Designing an antibody Fv against human SH3BGRL

The target is the human adapter protein SH3BGRL: VIRVYIASSSGSTAIKKKQQDVLGFLEANKIGFEEKDIAANEENRKWMRENVPENSRPATGYPLPPQIFNESQYRGDYDAFFEARENNAVYAFLGLTAPPGSKEAEVQAKQQA

The starting Fv, with each chain numbered sequentially: VH: EVQLVESGAEVKKPGSSVKVSCKASGGTFSNYAIHWVRQAPGQGPEWMGWIFPIFGIAKYAPKFQGRVTITADDFAGTVYMELSSLRSEDTAMYYCARDEYWDSGMDVWGKGTTVTVSS VL: QSVLTQPPSVSAAPGQKVTISCSGSSSNIGNQYVSWYQQLPGTAPKLLIYDNNKRPSGIPDRFSGSKSGTSATLGITGLQTGDEANYYCGTWDSSLSAGVVFGGGTKLTVL

Every structure and binding outcome here is computed, and none is measured.

1. The first candidate is heavy F52I/light D51Y. Heavy Phe52 rests against target Tyr62, and light Asp51 forms a salt bridge with target Arg49. Against the target, this form is predicted to perform far worse than the reference, the best design so far and here the starting one. No reliable binding arrangement emerges. Losing either the aromatic contact or the charge pair could be responsible.

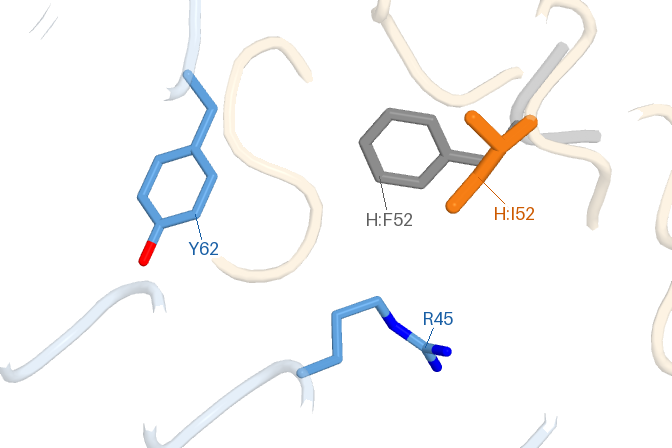
Heavy F52I near target Arg45 and Tyr62, with the old side chain gray, the new one orange and target residues blue. Each close-up shows one of several predicted models, with close polar atoms joined by dashes; the text counts only contacts that most of the models share.

2. Next comes heavy N31T/E100W. Heavy Asn31 hydrogen-bonds to the backbone of target Thr60 and Tyr62, and both it and heavy Glu100 touch target Gly61. The computed verdict is sharply reduced binding. The complex cannot be modelled with confidence. A branched threonine or bulky tryptophan may fit poorly against this target loop.

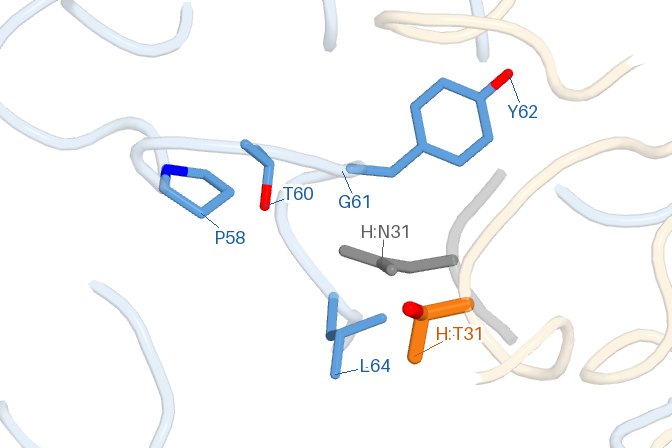
Heavy N31T near target Thr60, Gly61 and Tyr62.

3. This candidate combines heavy F55L with light K54E/S94T. Heavy Phe55 contacts target Ala7, Ile38, Tyr62 and Pro65, and its backbone bonds to target Ser9. Light Lys54 has no lasting contact, and light Ser94 grazes target Glu42. Of the reference and this variant, the better predicted binder is the variant, which becomes the reference. Heavy Leu55 keeps the backbone bond and meets target Ile38, Arg45 and Tyr62. Heavy Gly56 and Glu100 gain hydrogen bonds to target Ser9 and Gly61 respectively, while heavy Ser104 loses one to target Arg49. The smaller leucine may let its loop settle closer, though no substitution is tested alone.

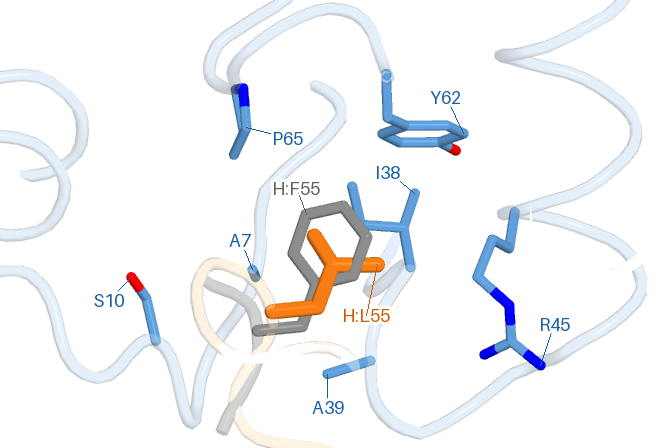
Heavy F55L among target Ala7, Ile38, Arg45, Tyr62 and Pro65.

4. In heavy T28P/N31R, the outgoing threonine has no steady partner, while the asparagine bonds to the backbone of target Thr60 and Tyr62. This form is expected to perform far worse than the reference. Heavy Arg31 lies against target Pro58 and Leu64 and bonds to the target Tyr62 backbone, but hydrogen bonds to target Ser9 and Arg57 vanish elsewhere. Accommodating the long arginine may shift the other binding loops.

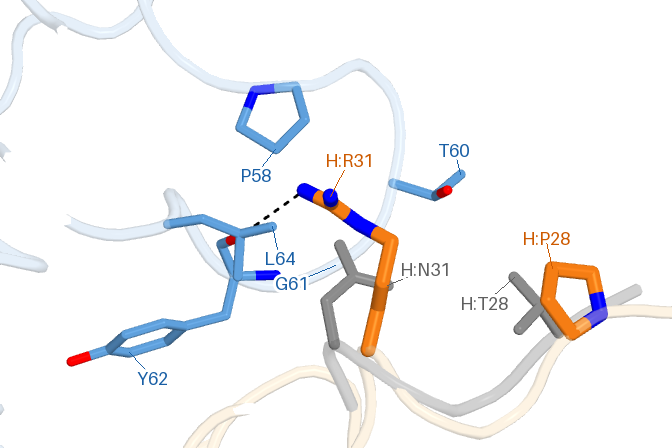
Heavy T28P/N31R with target Pro58, Thr60, Tyr62 and Leu64.

5. Light E54K/V100W changes two residues that make no sustained contact with the target. The predicted verdict is essentially unchanged binding, and the reference stays. Neither new side chain engages the target, which may explain the indifference. Elsewhere, a backbone hydrogen bond to target Ser10 appears and a bond to target Lys46 goes.

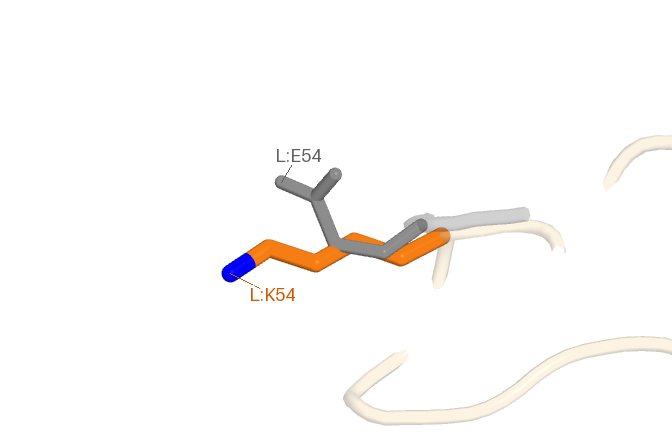
Light E54K, with no target residue close enough to draw.

6. Heavy N31R now comes alone, replacing the asparagine that holds the backbone of target Thr60 and Tyr62. Of the two designs, the reference is by far the better predicted binder. The variant has no trustworthy placement on the target. In this background the substitution is harmful by itself, perhaps because those backbone bonds favor a short polar residue.

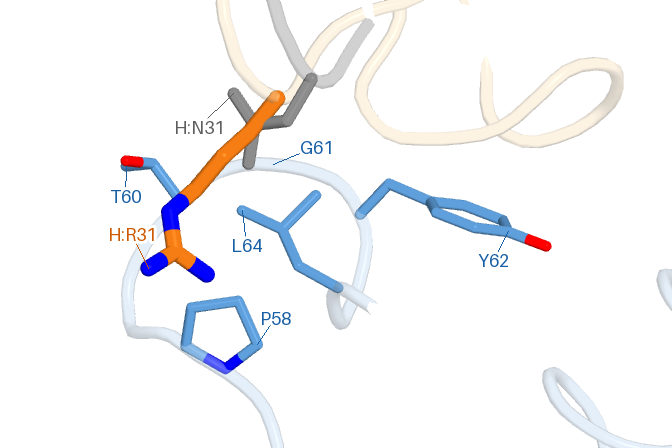
Heavy N31R beside target Thr60, Gly61 and Tyr62.

7. Heavy G27F/T28P is paired with light Q32N. Neither heavy residue steadily touches the target, while light Gln32 hydrogen-bonds to target Lys46. This form is predicted to outperform the reference and takes its place. Heavy Phe27 and Pro28 remain off the interface, light Asn32 only brushes target Lys46, and heavy Asn31 and Tyr32 lose some of their contacts. The contacts do not explain the gain, although a change in the shape or stiffness of CDR-H1 might.

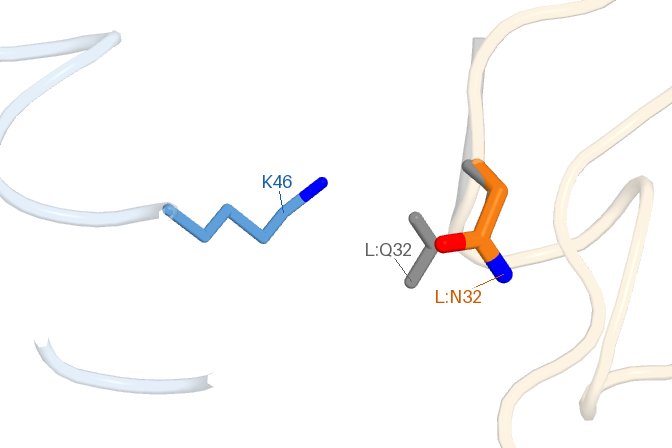
Light Q32N beside target Lys46.

8. The next candidate joins heavy E100H/Y101W to light W92R. Heavy Glu100 bonds to the target Gly61 backbone. Heavy Tyr101 lies against target Arg49 and Tyr62 and bonds to target Arg57, while light Trp92 touches and bonds to target Glu42. The modelled verdict is much weaker binding. Heavy His100 loses contact, and heavy Trp101 keeps the packing without the hydrogen bond. Light Arg92 forms a salt bridge with target Glu42 but approaches the positive target Lys46. Lost bonds, repulsion or both may outweigh the new charge pair.

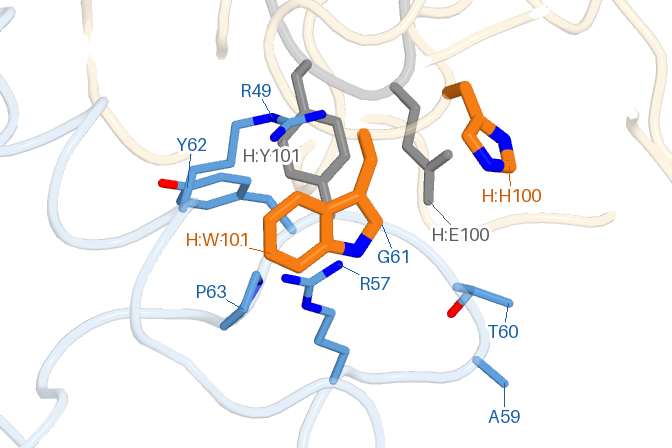
Heavy E100H/Y101W with target Arg49, Arg57, Gly61 and Tyr62.

9. Heavy N31R/light N32H replaces two asparagines: the heavy one bonds to the target Tyr62 backbone, and the light one skims target Lys46. Neither variant nor reference is clearly the better predicted binder, so the reference remains. Heavy Arg31 just reaches target Leu64, and light His32 hydrogen-bonds to target Lys46. Arginine is now tolerated, presumably through heavy Phe27, light His32 or both, the only differences from candidate 4.

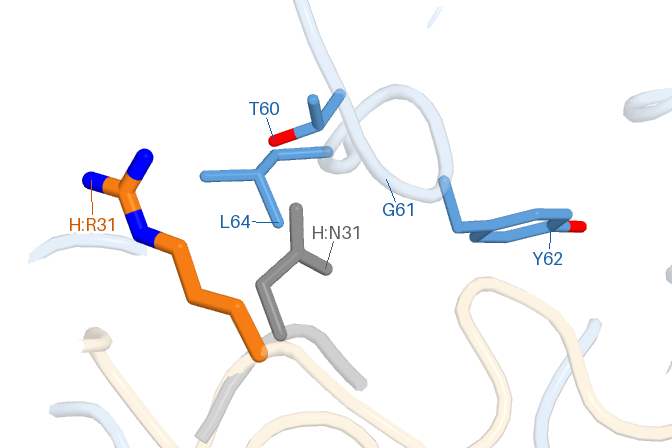
Heavy N31R near target Tyr62 and Leu64.

10. Heavy N31R comes with light N32H/E54K. The asparagines again start at target Tyr62 and Lys46, and light Glu54 has no stable partner on the target. This form performs better than the reference in the prediction, and all three substitutions carry forward. Heavy Arg31 settles against target Leu64, and light His32 against target Lys46. Only the restored light Lys54 separates this from candidate 9, so it appears to help here despite making no steady contact. Longer-range electrostatics could contribute, but candidate 5 shows no such gain with different accompanying residues.

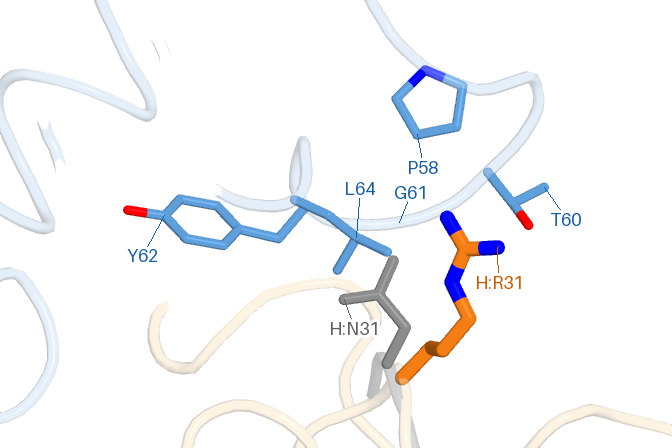
Heavy N31R with target Pro58, Tyr62 and Leu64.

11. In heavy I54N/light H32K, the isoleucine nestles against target Ser12, Ile15 and Leu64, with a backbone bond to target Ser10. The histidine touches target Lys46. The computed verdict is greatly reduced binding, and no dependable complex is found. Polar asparagine probably suits this largely hydrophobic patch poorly, and the new lysine may repel target Lys46.

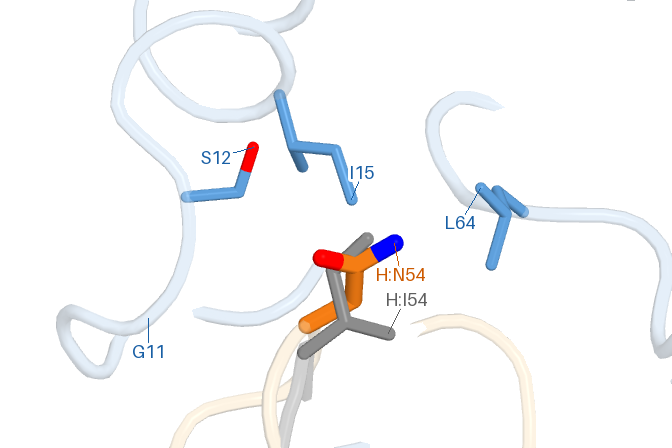
Heavy I54N near target Ser12, Ile15 and Leu64.

12. Heavy W50Q/Y101Q and light N31Q introduce three glutamines. Heavy Trp50 leans on target Arg45, heavy Tyr101 engages target Arg49, Arg57 and Tyr62, and light Asn31 grazes target Lys46. Of the two designs, the reference is predicted to bind far better. Heavy Gln50 hardly reaches target Arg45. Heavy Gln101 bonds to target Arg49 and Gly61, and the light Gln31 backbone to target Lys46, but bonds to target Ser9, Glu50, Arg57 and Thr60 are lost. The new polar contacts seem a poor exchange for broad aromatic surfaces.

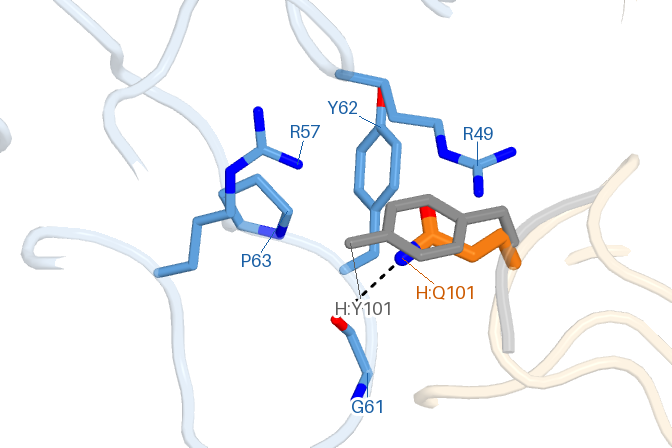
Heavy Y101Q among target Arg49, Arg57, Gly61 and Tyr62.

13. This candidate carries heavy P28T/I54F and light H32N. Heavy Pro28 is off the interface, heavy Ile54 meets target Ser12, Ile15 and Leu64, and light His32 touches target Lys46. The form is expected to perform much worse than the reference. Light Asn32 bonds to target Lys46. Heavy Phe54 keeps target Ile15 and Leu64 and extends to target Tyr62 and Pro65, both of which heavy Leu55 loses. The larger ring may crowd out its neighbor.

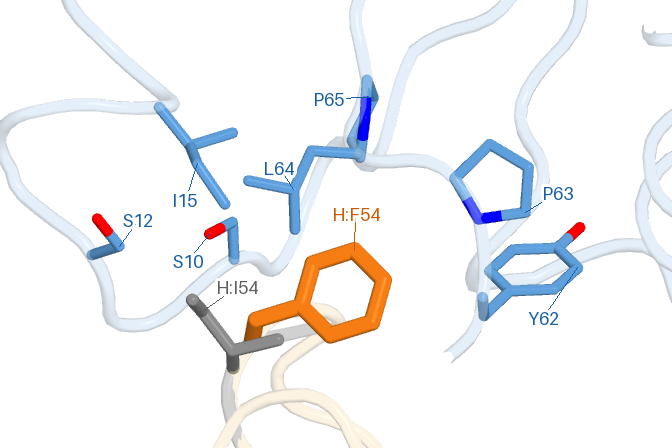
Heavy I54F among target Ile15, Tyr62, Leu64 and Pro65.

14. Heavy P28T alone replaces a proline with no persistent target contact. The predicted verdict is about the same binding, and the reference stands. Threonine also stays clear of the target, which suggests that the loss in candidate 13 comes from its other substitutions. Heavy I54F is the likelier cause, since light Asn32 is accepted in candidate 7.

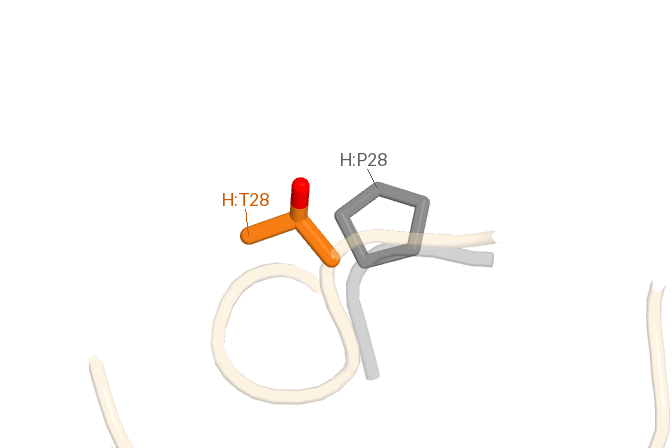
Heavy P28T, with no target residue near enough to show.

The best design is candidate 10, which differs from the start by heavy G27F/T28P/N31R/F55L and light Q32H/S94T. It is predicted to bind far better than the starting Fv, with moderate confidence in the modelled interface.

Its sequence is: VH: EVQLVESGAEVKKPGSSVKVSCKASGFPFSRYAIHWVRQAPGQGPEWMGWIFPILGIAKYAPKFQGRVTITADDFAGTVYMELSSLRSEDTAMYYCARDEYWDSGMDVWGKGTTVTVSS VL: QSVLTQPPSVSAAPGQKVTISCSGSSSNIGNHYVSWYQQLPGTAPKLLIYDNNKRPSGIPDRFSGSKSGTSATLGITGLQTGDEANYYCGTWDTSLSAGVVFGGGTKLTVL

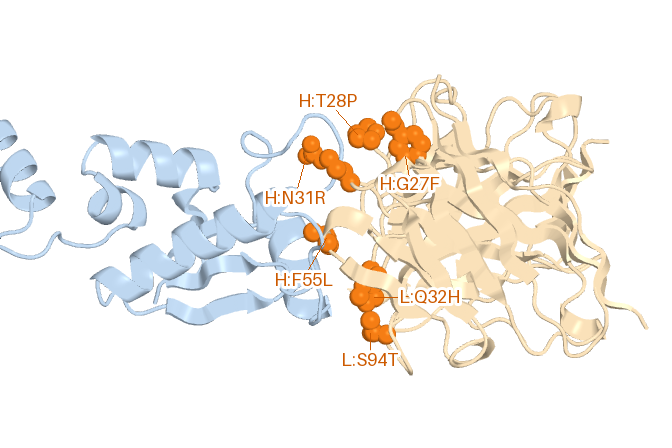
The final complex, with the target pale blue, the binder pale orange and side chains that differ from the start as orange spheres.

The predictions favor a hydrophobic CDR-H2 tip of moderate size: heavy Ile54 against target Ile15 and Leu64, heavy Leu55 against target Ala7, Ile38 and Pro65, and backbone bonds to target Ser9 and Ser10. They also favor keeping the aromatic heavy Trp50, Phe52, Tyr101 and Trp102 across target Arg45, Arg49 and Tyr62. Acidic heavy Asp103 and light Asp51 pair with target Arg49. Heavy Tyr32 and Glu100 hydrogen-bond to target Thr60 and Gly61, and light Tyr33 and Trp92 to target Glu50 and Glu42.

The models argue against a polar or bulkier residue at heavy 54, positive charge near target Lys46, and removal of the central aromatics or acids, though these lessons come from combined substitutions. Arginine at heavy 31 is best avoided unless heavy Phe27 and light His32 accompany it.